Case study: a nanobody on the sheet edge and helix of a bacterial methyltransferase

The surface covered here is part greasy and part charged. On one side, a helix and a neighboring strand of the target present a patch of leucine, isoleucine, valine and alanine side chains. On the other lie a polar loop and a strand carrying acidic and basic groups. The target is a methyltransferase from Paraburkholderia, possibly one domain of it, and the binder is a nanobody, a single antibody domain that reaches its target mainly through three loops. The structures and the outcomes below are all computed, resting on a model's own judgment of the interface, and nothing was measured in a laboratory.

Target sequence: MKDGQIDANLRALYRALRPGGILGVEEHRARPGTALQQMIDTGYVTKDYVIEHAKAAGFTLSGRSEINADTRDTKDYPHGVWSLPSTYTGGDVDRARYAAIGESDRMTLKFVKAQ

Starting binder sequence: QVQLVESGGGSVQAGGSLRLSCAASGNISSDVIYGWFRQAPGKEREGVAALLTRRGTTYYADSVKGRFTVSLDNAKNTVYLQMNSLKPEDTALYYCAAIHSGFFAFPGGGFGYPYWGQGTQVTVSA

Here is the predicted structure of the unmutated complex.
């Protein structure tokens, strides 16, 4: 995730949608309070960061779910979220551990363009 | 990198059916989102259907809801668009697109999708 680019992308998505259009988010979830630089370095983002920036672009939060949560994801890997399947940025190093974790812990949010 | 190859386009009379295929290859994640888009002459590209593969969630443009169905064959990494009750206004170049981002918008023109196929032409005559 690149700082500043998320706002431009969200504004462009907002402009491209008609009222009633949706923005869906399934994104790698950082622990609450994670600093912006750490989010950039690891590829995990906080739920609050996503909600704040989507609202600033004009979206209204309309739903959330824990359906994609994964408590096994410790989020402390040398190559950030990219250590996990199917990216495996570390190659064979700790591959069995990462395979056992599987997919990252993810937020699931739905926003709408109300008007 | 993801590569996408569409097939199945062609000519059909109004009321007919076609099935488009999009064969995906390369480094495909389990949370990939596939989109079908179309562009008619003189018009902007518009989203037709989307498939969120993680949970099988589907979205359809109002103009095609009830007539078009998107599906996935996981074993082949191939996405299908079944188009029934075709109308002349469905005439367009149809594209398959894919994105690994956790953000998507629907309907839209495909903003933010980095991977696109070459397109396959669908022509529906009256």

Residues are numbered sequentially along each chain, not by an antibody scheme. In the starting model, the binder's third loop did the greasy work. F103 sat against the target's I6, L10, L23, V25 and V50, while F111 covered A12 and L13. The backbone of G102, F104 and F106 hydrogen-bonded with the backbone of the target's strand at E26, G24 and I22. The first two loops handled the polar side: S30 hydrogen-bonded to E103, D31 paired with R106, R54 paired with E103, and R55 hydrogen-bonded to N68 and the backbone of I67. Each round below was compared with the working design, the best binder so far.

The first round combined R55L in the second loop with A105G in the third. With R55L and A105G, the binder was expected to bind less tightly, and the working design stayed unchanged. R55 had held N68 and the backbone of I67 through hydrogen bonds, and A105 had rested on the target's L17. The model could not place the variant reliably, so its new contacts cannot be read. Leucine cannot form the side-chain hydrogen bonds that arginine made, which may have contributed, but the pair does not show which substitution mattered.

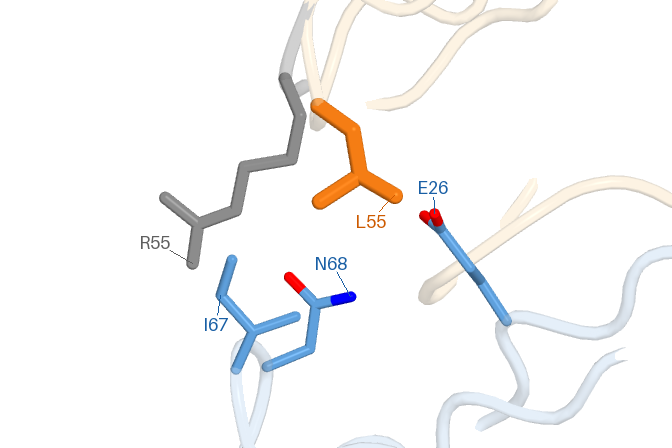
R55L near the target's E26, I67 and N68, with the old side chain in gray, the new one in orange and the target's residues in blue, the variant laid onto the earlier design's pose. Dashes in these pictures mark polar contacts in a single prediction; the description keeps to bonds found in a majority of the models.

The next round paired I28L in the first loop with P107D in the third. According to the structural model, I28L and P107D together decreased binding to the target, so neither was kept. I28 had no steady partner on the target, and P107 only grazed L17. No trustworthy placement came back for the variant. The old contacts explain little, though proline is more rigid than aspartate, and a looser third loop is one possible cause.

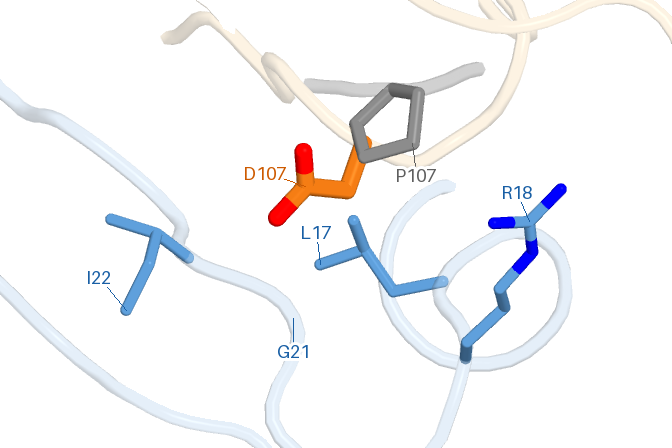
P107D, with the target's L17, R18, G21 and I22.

G102V followed, on its own, in the third loop. The G102V change was predicted to hurt binding, and glycine stayed in the working design. The backbone of G102 shared a hydrogen bond with the backbone of the target's E26. The variant had no dependable pose to compare. Valine adds a branched side chain where glycine has none, so crowding against the strand is a plausible reason.

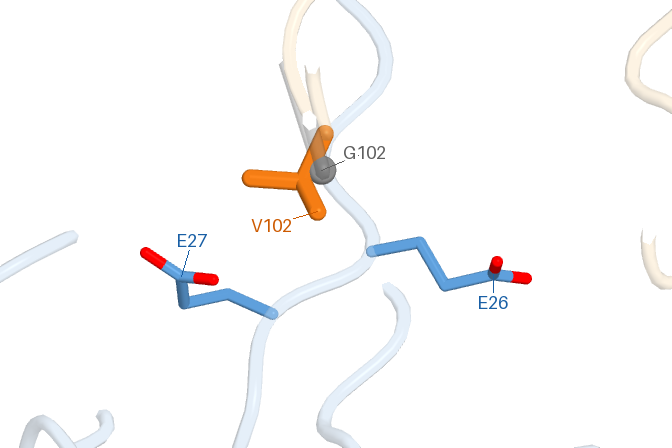
G102V, with the target's E26 and E27.

A105G was then tested without a partner. With A105G, the binder was expected to bind less tightly, and alanine was retained. A105 touched the target's L17, a greasy loop residue, through its small methyl group. Glycine lacks that group, which probably cost some contact, although the variant's position was too uncertain to confirm it. This result suggests that A105G contributed to the earlier loss alongside R55L, and leaves the share of R55L open.

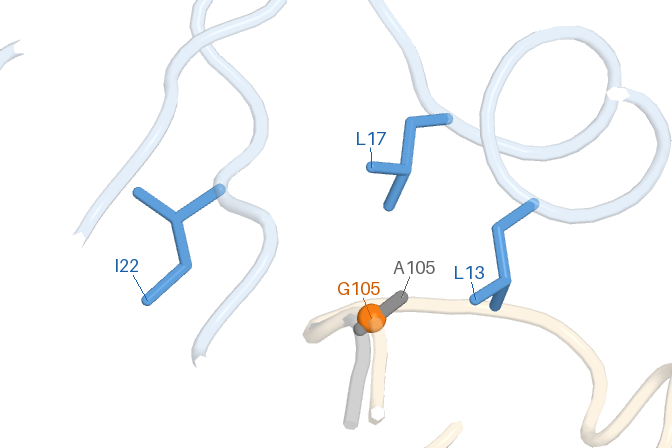
A105G, with the target's L13, L17 and I22.

The following round joined R54Q in the second loop to F106I in the third. According to the structural model, R54Q with F106I decreased binding to the target, and both were dropped. R54 had lain over N68, E103 and R106, forming a salt bridge with E103 despite the nearby like charge of R106. F106 had contributed a backbone hydrogen bond with I22. Glutamine is neutral and could not keep the salt bridge, a likely handicap, but the variant had no clear pose and the two effects cannot be separated.

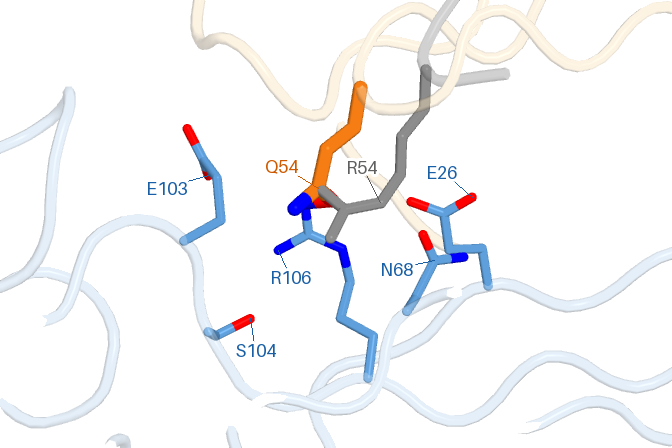
R54Q, with the target's E26, N68, E103, S104 and R106.

F103Y altered the center of the third loop's greasy contact. The F103Y change was predicted to help binding, and tyrosine entered the working design. Y103 still covered I6, L10, L23 and V25, and touched E27 in place of V50. Elsewhere, S30 lost its hydrogen bond to E103, and D31 and F104 lost packing against R106 and G24. Tyrosine keeps the aromatic ring, which may be why the greasy contact survived, but the contacts do not clearly explain the gain.

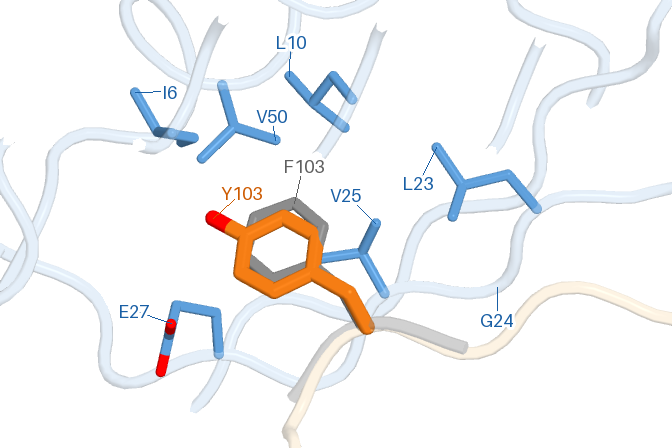
F103Y, with the target's I6, L10, L23, G24, V25, E27 and V50.

Three substitutions came next: S30R and D31Q in the first loop, and F104Y in the third. With S30R, D31Q and F104Y, the binder was expected to bind more tightly, and all three were carried forward. S30 had only grazed E103, whereas the backbone of R30 hydrogen-bonded to it. D31 had formed a salt bridge with R106; Q31 replaced it with a hydrogen bond and also packed against N68. Y104 kept the backbone hydrogen bond with G24. Nearby, S29 gained a hydrogen bond to E103, while R54 lost its salt bridge there and R55 its hydrogen bond to N68. The new polar contacts perhaps outweighed the lost ones, but no single substitution can claim the gain.

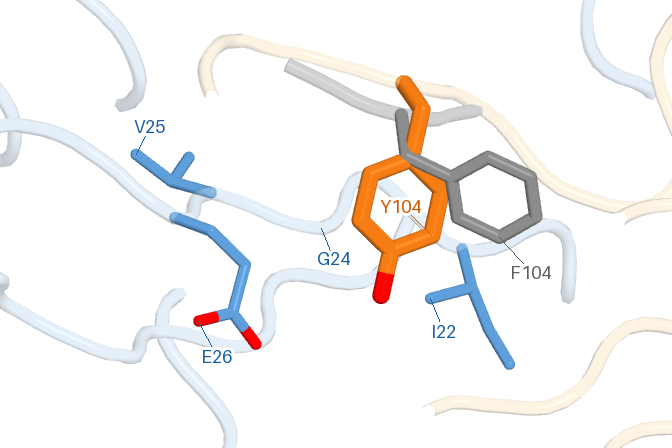
F104Y, with the target's I22, G24, V25 and E26.

Y103F and F111H, both in the third loop, were tried together, the first restoring the starting residue. According to the structural model, Y103F with F111H greatly increased binding to the target, and both joined the working design. F103 regained L23 and touched E27 while keeping I6, L10, V25 and V50. H111 still packed on A12 and L13 and now hydrogen-bonded to N9, which F111 had only packed against. R30 also gained a salt bridge with E103 and a hydrogen bond to the backbone of N68, while Q31 let go of R106. Histidine can offer both a ring and a polar group, which suits this mixed spot on the helix, yet the credit belongs to the pair.

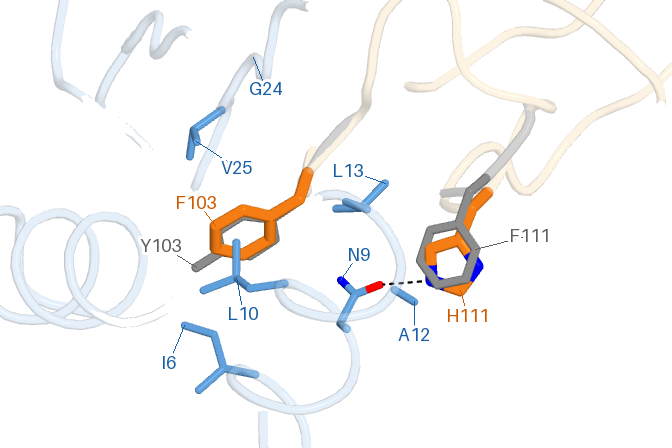
Y103F and F111H, with the target's I6, N9, L10, A12, L13, G24 and V25.

The next round changed R55Q in the second loop and G102A and P107L in the third. The combined R55Q, G102A and P107L change was predicted to hurt binding badly, and none was kept. By this stage R55 packed only on I67, G102 still held the backbone of E26, and P107 skimmed L17 and G21. The variant could not be positioned with confidence. Even alanine adds bulk at 102, which may have mattered as it could have with valine, but three simultaneous changes hide the cause.

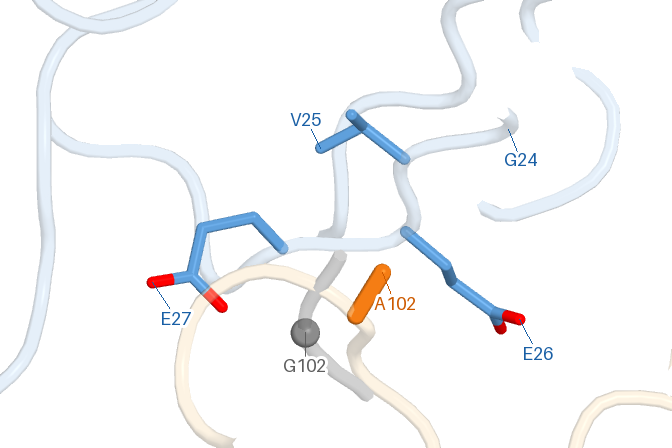
G102A, with the target's G24, V25, E26 and E27.

P107I then tested that third-loop position alone. With P107I, the binder was expected to bind far less tightly, and proline remained. P107 had made only light contact with L17 and G21, and I107 made no steady contact at all. Y104, F106 and H111 picked up some packing, but H111 lost its hydrogen bond to N9. Loss of proline's rigidity may have disturbed the loop; the contacts alone do not account for so large a drop.

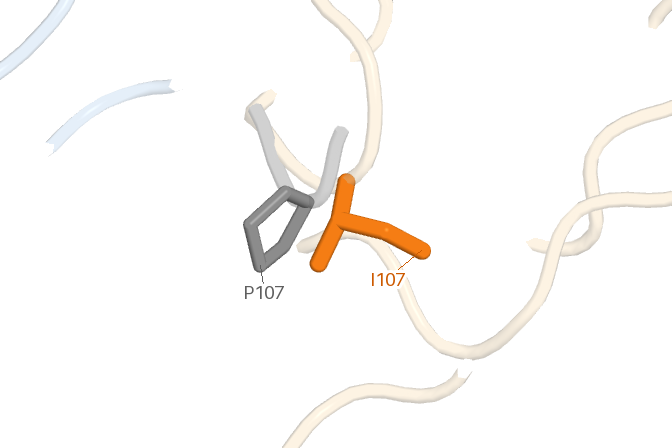
P107I, the old binder laid onto the new pose, with no target residue close enough to be drawn.

R54K in the second loop was paired with F103N in the third. According to the structural model, R54K and F103N together greatly decreased binding to the target, and both were discarded. R54 now hydrogen-bonded to N68 and the backbone of I67, the role R55 had at the start, and F103 filled the greasy patch. The variant's pose was unreliable. Asparagine is small and polar, a poor match for that patch, though the part played by lysine remains unknown.

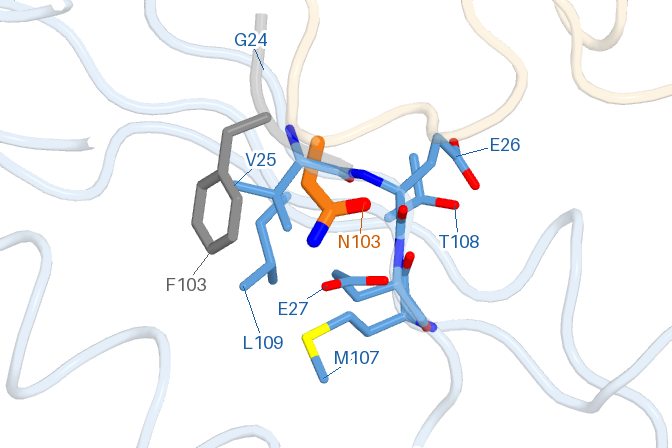
F103N, the variant laid onto the earlier design's pose, with the target's G24, V25, E26, E27, M107, T108 and L109.

R54T was next combined with G102E. The R54T and G102E change was predicted to hurt binding severely, leaving the working design as it was. Again R54's hydrogen bonds to the I67–N68 loop and G102's backbone bond with E26 were at stake, and again no firm placement emerged. Glutamate brings both bulk and a negative charge beside the acidic E26, a likely problem, but threonine's effect cannot be set apart.

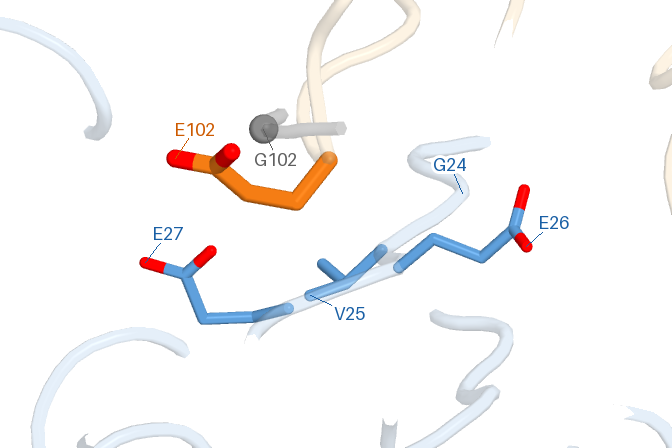
G102E, with the target's G24, V25, E26 and E27.

R54Y and Y59D changed two second-loop residues. With R54Y and Y59D, the binder was expected to bind less tightly, and both were rejected. Y54 only brushed I67, losing the hydrogen bonds that R54 had made. Y59 had packed on I22 and K110; D59 gave up that packing for a salt bridge with K110. R30 also lost contacts with E103 and the backbone of N68, while Q31 gained several hydrogen bonds. The new salt bridge evidently did not make up for the other losses, though their separate weights are unknown.

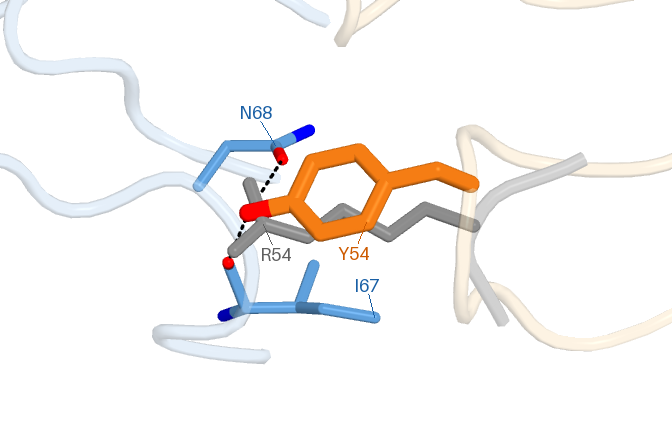
R54Y, with the target's I67 and N68.

I28K and Q31Y in the first loop were joined by P107V in the third. According to the structural model, I28K, Q31Y and P107V together greatly decreased binding to the target, and none was retained. The whole binder shifted. K28 just grazed S86, while Y31 and V107 had no steady partners, whereas Q31 had packed on E26 and N68. S29 lost its hydrogen bonds to E103 and R106. R54 gained a salt bridge with D70, which was evidently not enough. The shift blurs any single cause.

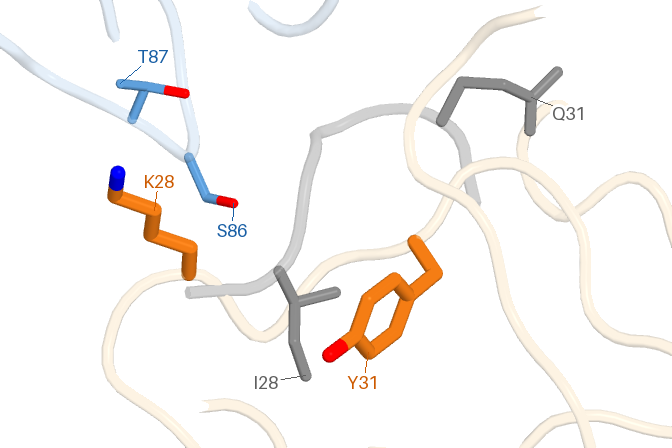
Q31Y and I28K, the old binder laid onto the new pose, with the target's S86 and T87.

F103P tested the central third-loop position alone. The F103P change was predicted to hurt binding severely, and phenylalanine stayed. P103 touched only L10 and L13, abandoning I6, L23, V25, E27 and V50. R30 also lost its packing on E103 and its hydrogen bonds to the backbone of N68 and S104. Proline is smaller and not aromatic, so it probably left much of the greasy patch uncovered.

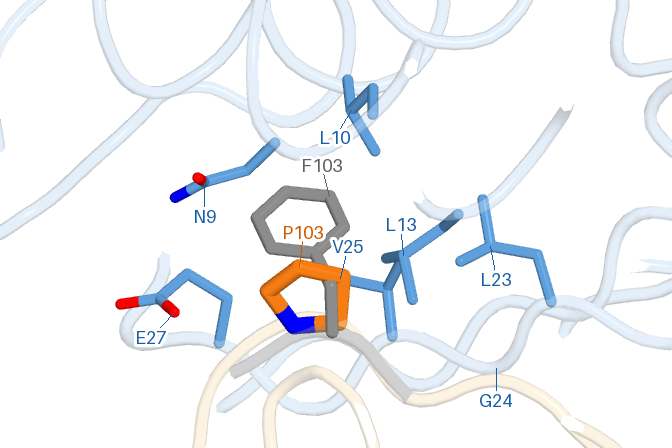
F103P, with the target's N9, L10, L13, L23, G24, V25 and E27.

R30S in the first loop was tried with G102V in the third. With R30S and G102V, the binder was expected to bind far less tightly, and both were refused. R30 had been a busy residue, with a salt bridge to E103 and hydrogen bonds to N68 and to the backbone of N68 and S104, despite the like charge of R106 nearby. Serine is short and uncharged and could not replace the salt bridge. The variant had no dependable pose, and G102V had already been unfavorable alone, so the loss cannot be assigned to R30S.

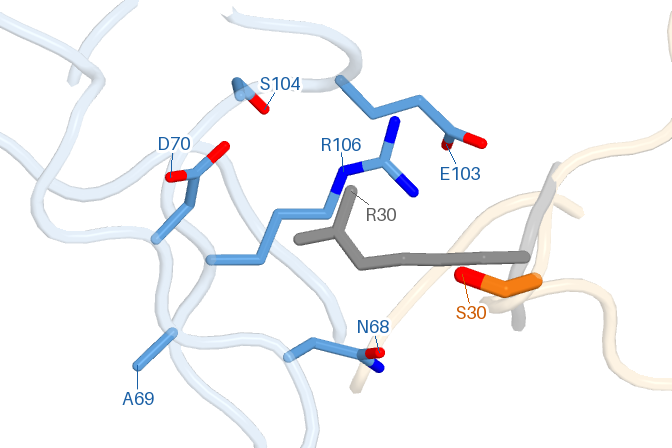
R30S, the variant laid onto the earlier design's pose, with the target's N68, A69, D70, E103, S104 and R106.

The best design overall was the one formed when Y103F and F111H were added. It differs from the start by S30R, D31Q, F104Y and F111H, with F103 back in its original form.

Best binder sequence: QVQLVESGGGSVQAGGSLRLSCAASGNISRQVIYGWFRQAPGKEREGVAALLTRRGTTYYADSVKGRFTVSLDNAKNTVYLQMNSLKPEDTALYYCAAIHSGFYAFPGGGHGYPYWGQGTQVTVSA

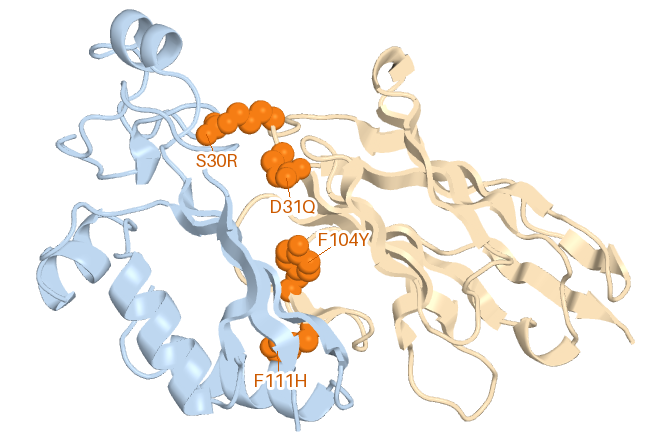
The whole final complex, with the target in pale blue, the binder in pale orange and the side chains that differ from the start as orange spheres.

For this target, the predictions favor a large aromatic side chain at 103 to fill the patch formed by I6, L10, L23, V25 and V50. Phenylalanine and tyrosine both appeared in improved designs, proline alone was strongly unfavorable, and asparagine failed in a pair. At 111, a ring that can also hydrogen-bond, such as histidine, looks promising beside N9, A12 and L13, although it was tested only alongside Y103F. Glycine is favored at 102, where the backbone meets E26; every larger residue tried there lost ground, but only valine was isolated. Alanine is preferred to glycine at 105, against L17. Proline is favored at 107 despite its slight contact, with the isoleucine result the clearest evidence.

On the polar side, arginine at 54 is favored for reaching I67 and N68, since glutamine, lysine, threonine and tyrosine all came with losses, though always in combination. Arginine at 30 suits the acidic E103, and glutamine at 31 suits its mixed surroundings, but support for both also comes from combined changes. The predictions advise against shrinking the central aromatic residue, adding bulk at 102, or trading the proline at 107 for a more flexible residue.